Side-chain replacements in a minibinder against an S24 family peptidase

The target is an S24 family peptidase from Coriobacteriia, or possibly one domain of it: MDQIDPVTKKPKGSPYMPAGAMPVVASSATVPLLTLGRVHAGSLADEEEVAHRVEVPASVCAGHPRAFALEVEGDCMNRVIPEGSHVLVDPDRQPANGSIAVVETEDYRAVMRRWYKGSTKLMLSADSFEDYEDMIFGMDDGPVRVIGTVVWFQAADEME

The starting binder has 64 residues: SEFMDTSIEVMIAHSYAVTAGTPEAKQEAKDFINSVIKKYENSKNKKVKKLVEILYEILEELSQ

Here is the predicted structure of the unmutated complex.
């Protein structure tokens, strides 16, 4: 079995291949996921947004078969996830403390924030180079609907 | 809102369908899609109606 496709590619293997070792080429199969919206900008689906597809590694999707992709609008998490990235959101995974969650807060807004839940409070915190106030929800606040947990992201720009 | 909820379910349905690798997984995806269609098929919201059309398209692809 060929580990490298000699017709179509320059070597793409790990930069750490030892001299004389047989290269290991991981499968790079992808699946196209339909995306209908953005996180952080309010509505997940804008009235005239064009649906598009984003390619996600098949191995990631296999571990999260109901996860779906959203485009990141804004810079609330840009220490970790750059604006314009796509996040893979798993609706079957409840966030743990420190996880990045997508939640619907008020009036059809979907925000992407770090999740910190204590005994009496939930805090949704940005992880940004810009200043954002924490969103704090106590026992007297209305429910916060968890849309899902971010389990993967892809930057918009190719990197070398 | 009904539009946001339907949009989320369409994205889930599509992901479920394209990742289904076995006949059992494909049937589970079809069952999910049908449940979402039944939930929204009588909506008067034009945007929701368009989303339901996408669900029918996904269902057709799974059946072929």
């Amino acid at each position: 079995m060929d580990q490298i496709d000699p017709v179509t590619k320059k070597p793409k293997g790990s930069p750490y291949m030892p001299a004389g070792a047989m290269p290991v080429v991981a499968s790079s199969a992808t699946v196209p996921l339909l995306t209908l919206g953005r996180v952080h900008a309010g509505s997940l689906a804008d009235e005239e947004e064009v649906a598009h597809r984003v390619e996600v590694p098949a191995s990631v999707c296999a571990g999260h078969p109901r996860a779906f992709a959203l485009e990141v609008e804004g810079d609330c998490m840009n220490r970790v996830i750059p604006e314009g990235s796509h996040v893979l959101v798993d609706p079957d995974r409840q966030p743990a403390n420190g996880s990045i969650a997508v939640v619907e807060t008020e009036d059809y807004r979907a925000v992407m924030r770090r999740w910190y839940k204590g005994s009496t409070k939930l805090m949704l915190s940005a992880d940004s180079f810009e200043d954002y106030e924490d969103m704090i929800f106590g026992m007297d606040d209305g429910p916060v609907r968890v849309i899902g947990t971010v389990v993967w992201f892809q930057a918009a720009d190719e990197m070398e | 809102s009904e539009f946001m909820d339907t949009s989320i379910e369409v994205m889930i349905a599509h992901s479920y369908a394209v990742t289904a690798g076995t006949p059992e997984a494909k049937q589970e995806a079809k069952d999910f899609i049908n449940s979402v269609i039944k939930k929204y098929e009588n909506s008067k919201n034009k945007k929701v109606k368009k989303l339901v059309e996408i669900l029918y398209e996904i269902l057709e692809e799974l059946s072929q």

The site combines hydrophobic strand residues of the target, including Leu33, Leu34, Phe68, Leu70 and Ile147, with loops carrying Leu36, Leu44, Pro65 and Arg66. The binder lays its first helix across this surface, and its Asp5 forms a salt bridge with target Arg145. All structures and effects on binding described here are computed predictions, not measurements. Each round alters the working design, the best sequence up to that point.

1. Isoleucine 12, in the binder's first helix, is changed to proline. The isoleucine rests against target Arg66, Phe68 and Pro91. The predicted loss is large, and the replacement is dropped. The model cannot place the variant reliably, probably because proline both disrupts the helix and removes a packing side chain.

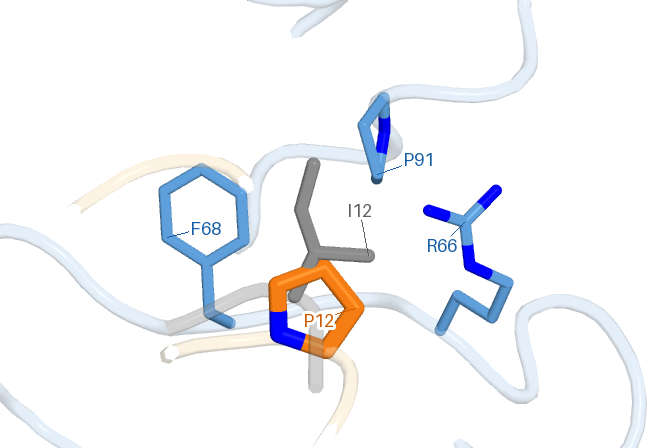
Isoleucine 12 to proline, with the old side chain in gray, the new one in orange and target Arg66, Phe68 and Pro91 in blue. Here and below, any dashes link polar atoms that lie close in one sampled model; the text follows the consensus of the predictions, so the two can differ.

2. The replacement is serine 7 to threonine, at a first-helix position that grazes target Leu36 and Ala45. The modelled interaction is essentially unchanged, so serine stays. Threonine packs against Leu36, but binder Ser15 loses its hydrogen bond to the backbone of target Pro65, and the two effects may cancel.

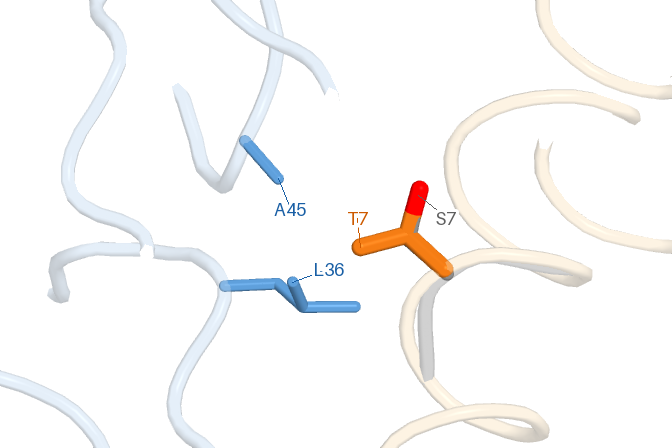
Serine 7 to threonine, beside target Leu36 and Ala45.

3. This round pairs histidine 14 to arginine with valine 18 to phenylalanine, both in the first helix. His14 lies on target Leu33 and Leu34 and hydrogen-bonds to the Leu34 backbone, while Val18 brushes target Val31, Pro32 and Leu33. By the model, the variant is far less likely to bind, and it is discarded. Neither new residue holds a contact, the binder shifts, and its Phe3 and Tyr16 lose contacts too. The larger side chains may not fit against the strand, though either could be responsible.

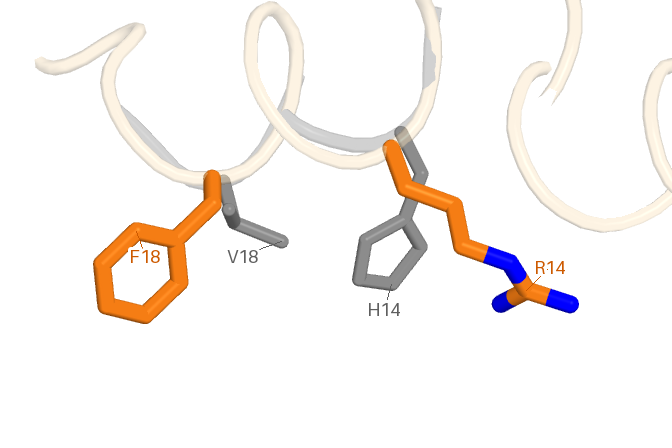
Histidine 14 to arginine and valine 18 to phenylalanine, with the two binders superimposed.

4. Isoleucine 12 to threonine comes with lysine 47 to arginine. Ile12 covers target Arg66, Phe68 and Pro91, and Lys47, in the third helix, makes a salt bridge with target Glu47. The pair is expected to hurt and is not kept. Thr12 reaches only Arg66, and Arg47 has no steady partner, so lost packing, the lost bridge or both may account for the result.

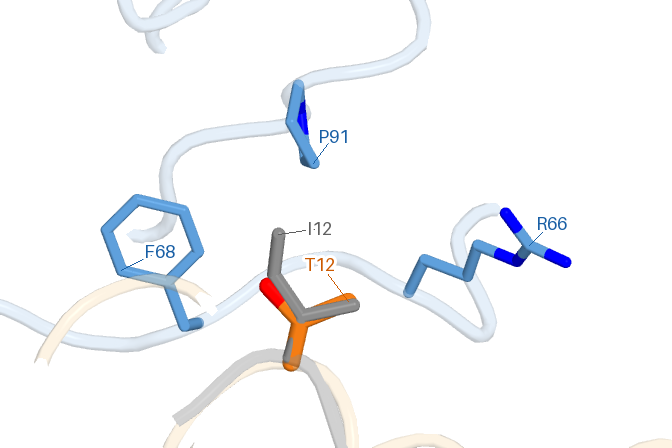
Isoleucine 12 to threonine, with target Arg66, Phe68 and Pro91.

5. Two first-helix neighbors change together, valine 10 to asparagine and methionine 11 to lysine. Val10 touches target Leu36, and Met11 sits among target Thr35, Leu36, Phe68 and Leu70. The variant is far inferior by the score and is set aside. No reliable binding position emerges. Burying lysine's charge among hydrophobic residues is probably costly, and the polar asparagine may contribute.

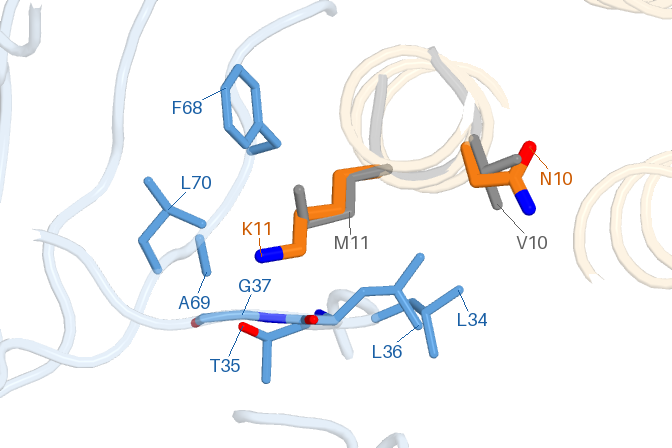
Valine 10 to asparagine and methionine 11 to lysine, overlaid on the earlier complex near target Thr35, Leu36, Phe68 and Leu70.

6. Methionine 4 to phenylalanine is combined with isoleucine 58 to valine. Met4, early in the first helix, contacts target Leu44, Glu104 and Ile147, whereas Ile58, in the third, has no steady contact. The modelled interaction gets stronger, and both replacements enter the working design. Phe4 packs against target Glu104, Ala110 and Ile147, while Val58 makes no lasting contact. A rigid ring may fill this patch better than methionine, but neither replacement is tested alone.

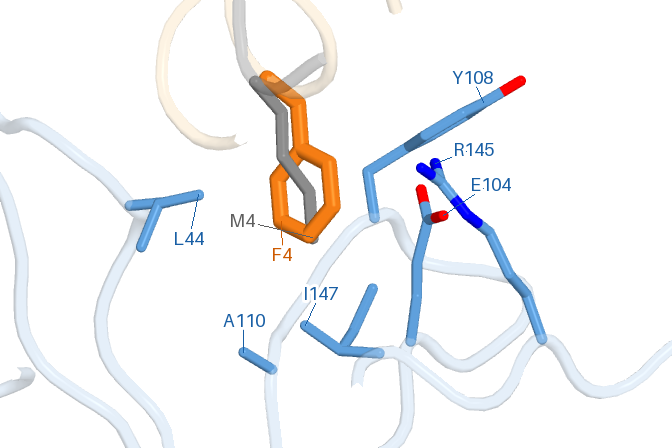
Methionine 4 to phenylalanine, among target Leu44, Glu104, Tyr108, Ala110, Arg145 and Ile147.

7. Alanine 20 to isoleucine alters a residue late in the first helix with no steady target contact. There is a predicted gain, and Ile20 is carried forward. It only grazes target Pro65, but the third helix gains contacts: binder Ile54 meets target Ala51, binder Val58 meets target Leu34, and binder Glu61 forms a salt bridge with target Arg53. The benefit seems indirect, perhaps arising from how the helices settle together.

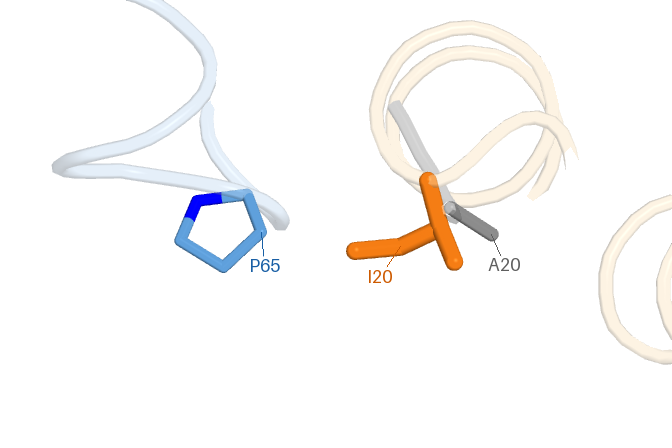
Alanine 20 to isoleucine, beside target Pro65.

8. Phenylalanine 3 to tyrosine adds a hydroxyl at the start of the first helix, where Phe3 currently has no steady contact. Predicted binding stays about level, and phenylalanine remains. Tyr3 just reaches target Glu49, apparently too lightly to matter.

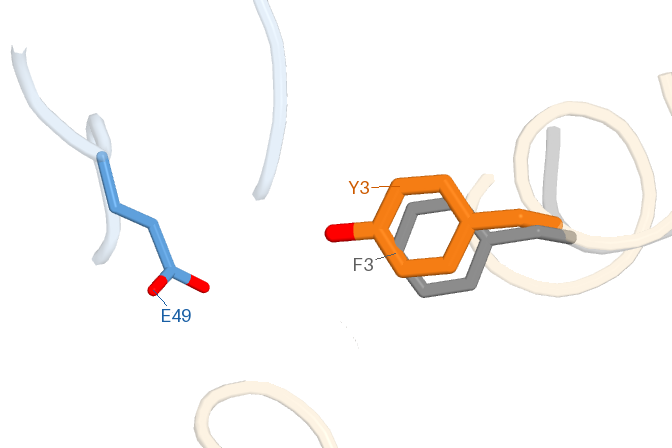
Phenylalanine 3 to tyrosine, beside target Glu49.

9. The replacements are glutamate 41 to lysine, in a binder loop, and valine 48 to tryptophan, in the third helix. Neither original residue engages the target steadily. The variant is more likely to bind, by the model, and becomes the working design. The new residues also lack steady contacts, so direct interactions do not explain the gain.

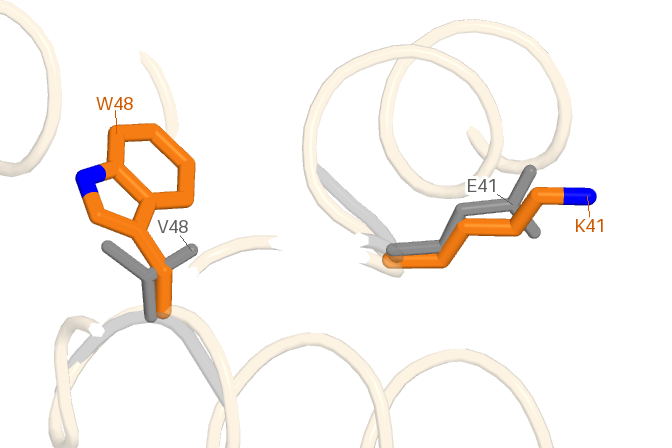
Glutamate 41 to lysine and valine 48 to tryptophan, with the two binders superimposed.

10. Phenylalanine 4 to aspartate accompanies isoleucine 20 to arginine. Phe4 by now contacts target Leu44, Glu104, Tyr108, Arg109, Ala110 and Ile147, while Ile20 skims target Pro65. The modelled interaction gets much weaker, and both replacements are rejected. The binder docks differently, with neither new residue engaged. Aspartate plausibly suits a partly hydrophobic patch beside Glu104 poorly, though arginine may also undo the benefit of Ile20.

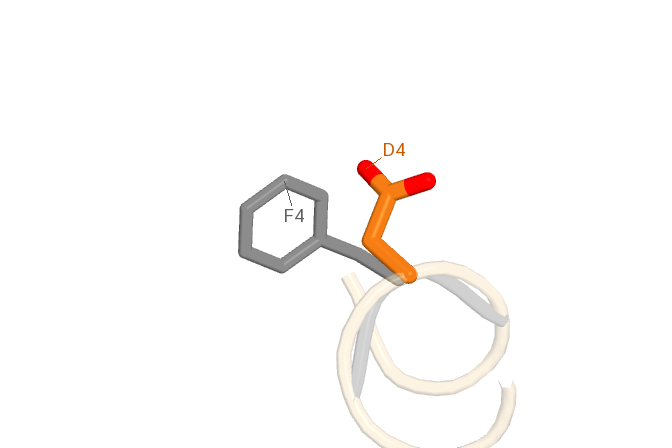
Phenylalanine 4 to aspartate, with the two binders superimposed.

11. Lysine 50 to isoleucine changes a third-helix residue with no steady target partner. A large predicted loss follows, so lysine stays. The binder adopts a different placement, yet Ile50 has no steady partner either, and the contacts leave the cause unclear.

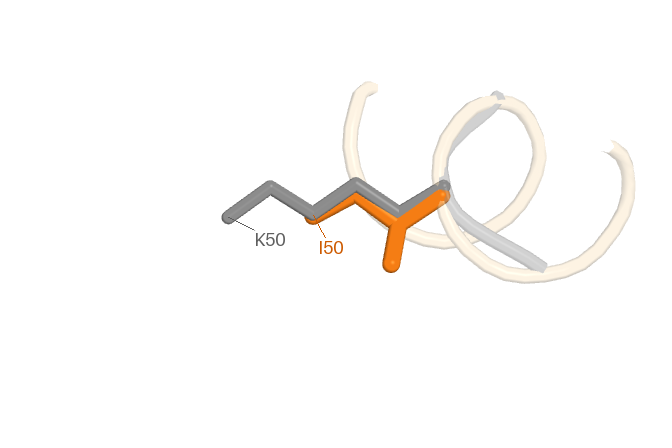
Lysine 50 to isoleucine, with the two binders superimposed.

12. Threonine 19 to isoleucine is tried with proline 23 to tryptophan. Thr19, in the first helix, lies against target Cys61 and Pro65, while Pro23, in the second, makes no lasting contact. The pair is expected to hurt greatly and is dropped. The model finds no dependable placement. Extra bulk at position 19 might crowd the target, or the loss of proline might disturb the start of the second helix.

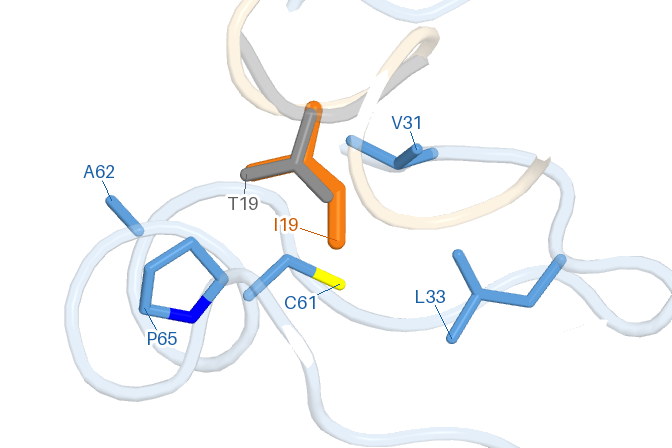
Threonine 19 to isoleucine, overlaid on the earlier complex near target Val31, Leu33, Cys61, Ala62 and Pro65.

13. Valine 10, which packs against target Leu36, is changed to glutamate. By the score the variant is far inferior, and valine is retained. The binder can no longer be placed with confidence. A carboxylate is probably unwelcome against leucine, and nearby target Asp46 may repel it.

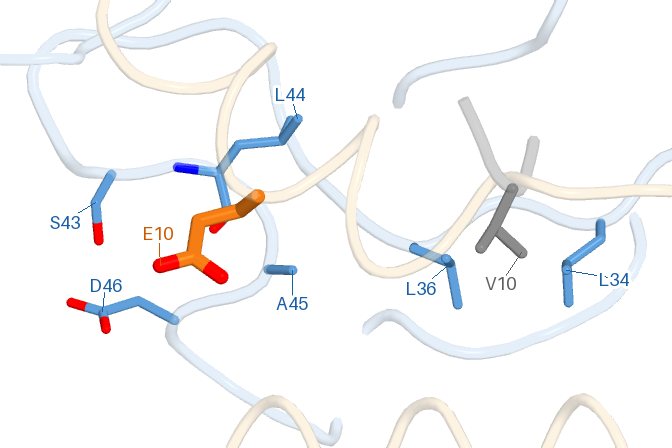
Valine 10 to glutamate, overlaid on the earlier complex near target Leu34, Leu36, Leu44 and Asp46.

14. Phenylalanine 3 to leucine is paired with lysine 50 to arginine. Phe3 now rests on target Ala45, and Lys50 still lacks a steady partner. The prediction hardly moves, and the working design stands. Leu3 keeps the Ala45 contact, and Arg50 lightly touches target Glu49 and Ala51. Both replacements preserve side-chain character, which may explain why arginine is tolerated at position 50 where isoleucine is not.

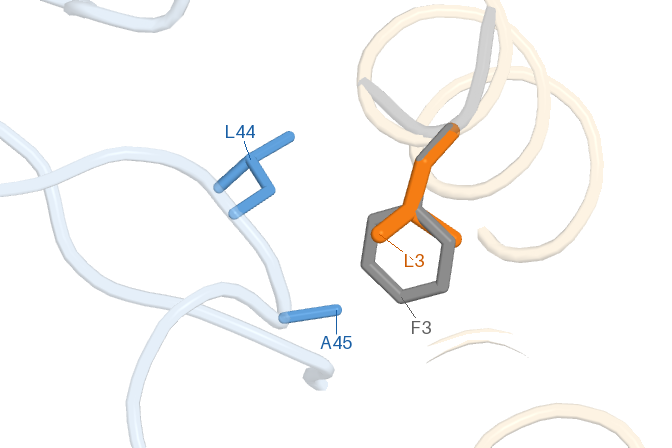
Phenylalanine 3 to leucine, with target Leu44 and Ala45.

15. Isoleucine 12 to glutamine returns to the position facing target Arg66, Phe68 and Pro91. The model rates the variant less likely to bind, and it is not adopted. Gln12 still touches Phe68 and Pro91 and hydrogen-bonds to Arg66. That bond apparently does not repay the cost of putting a polar amide on a largely nonpolar surface.

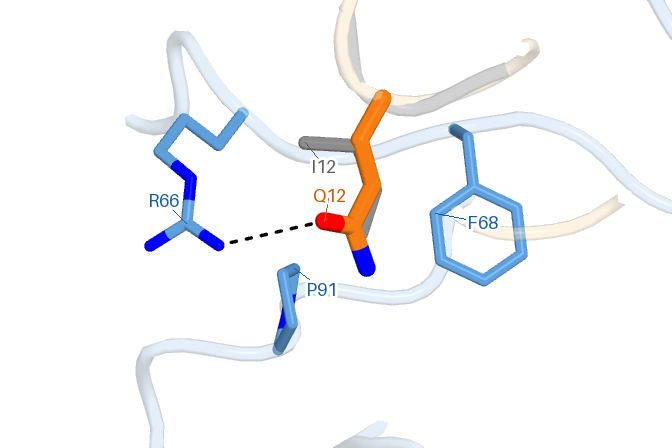
Isoleucine 12 to glutamine, with target Arg66, Phe68 and Pro91.

16. Methionine 11 to glutamine comes with threonine 19 to alanine. Met11 contacts target Thr35, Leu36, Phe68 and Leu70, and Thr19 contacts target Cys61 and Pro65. The result is a predicted loss, and neither is kept. Gln11 gains a hydrogen bond to the Leu36 backbone but loses Leu70, while Ala19 retains both partners. Poorer hydrophobic packing at position 11 is a plausible cause, although the smaller alanine cannot be excluded.

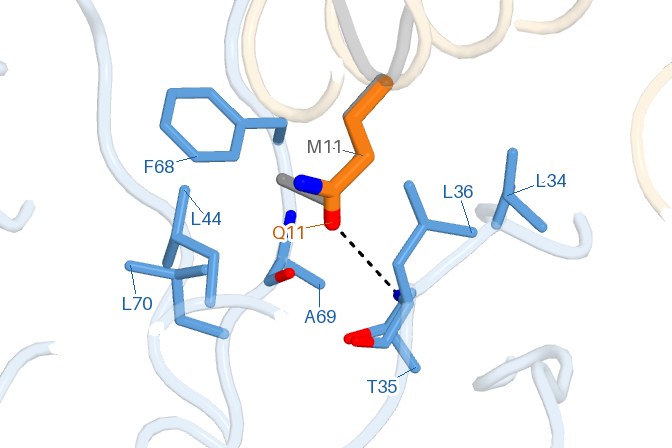
Methionine 11 to glutamine, among target Thr35, Leu36, Phe68 and Leu70.

17. Valine 10 to alanine shortens the side chain lying on target Leu36. The modelled interaction is about as strong as before, and valine stays. Ala10 brushes target Leu34 and Leu36, and binder Met11 gains a contact with Leu34, perhaps compensating. Taken with rounds 5 and 13, this suggests that nonpolar character matters more here than valine's bulk.

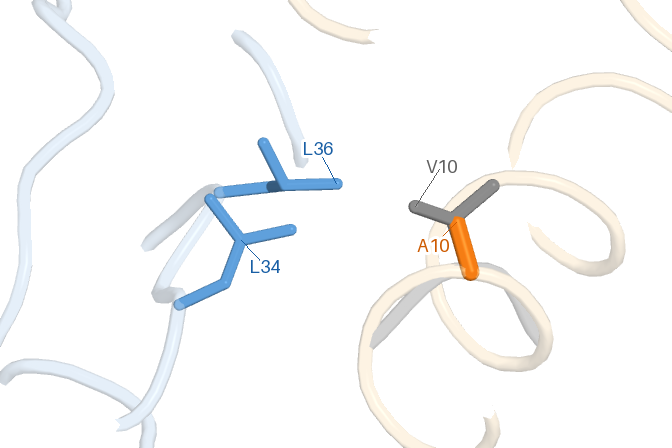
Valine 10 to alanine, beside target Leu34 and Leu36.

The best design overall is the working design from round 9: SEFFDTSIEVMIAHSYAVTIGTPEAKQEAKDFINSVIKKYKNSKNKKWKKLVEILYEVLEELSQ

It carries methionine 4 to phenylalanine, alanine 20 to isoleucine, glutamate 41 to lysine, valine 48 to tryptophan and isoleucine 58 to valine. It is far superior to the starting binder by the score, and its interface is predicted with confidence.

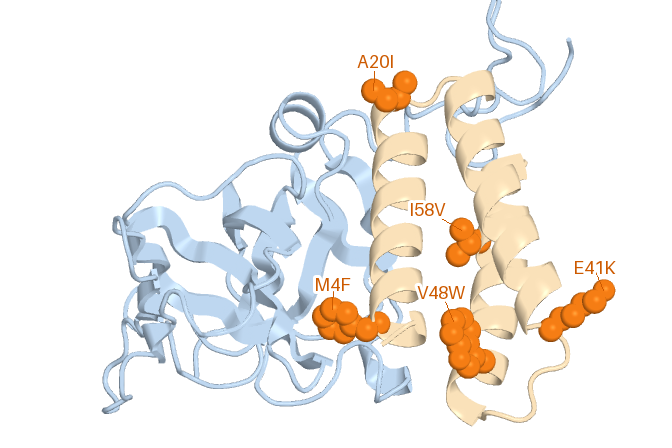
The final complex, with the target in pale blue, the binder in pale orange and side chains that differ from the start as orange spheres.

The predictions favor a first helix with a continuous hydrophobic face. In the best design, Phe4 supplies a ring near target Ala110 and Ile147, Ile8 spans target Leu44, Phe68 and Ile147, Met11 reaches target Leu70, and Ile12 covers target Phe68 and Pro91. Binder position 10 suits a small nonpolar residue, and position 3 is more permissive.

Polar contacts flank this face. Binder His14, Ser15 and Tyr16 hydrogen-bond to the target backbone at Leu34, Ala67 and Pro65, respectively, and binder Asp5 and Glu61 pair with target Arg145 and Arg53. The binder's Thr19, Ile54 and Val58 extend the packing, and isoleucine is favored at position 20 despite little direct contact.

The predictions disfavor proline within the first helix, charged or polar replacements on its hydrophobic face even when they add a hydrogen bond, and isoleucine in place of binder Lys50. On the evidence of paired replacements only, they also disfavor added bulk at binder positions 14 and 18, or 19 and 23.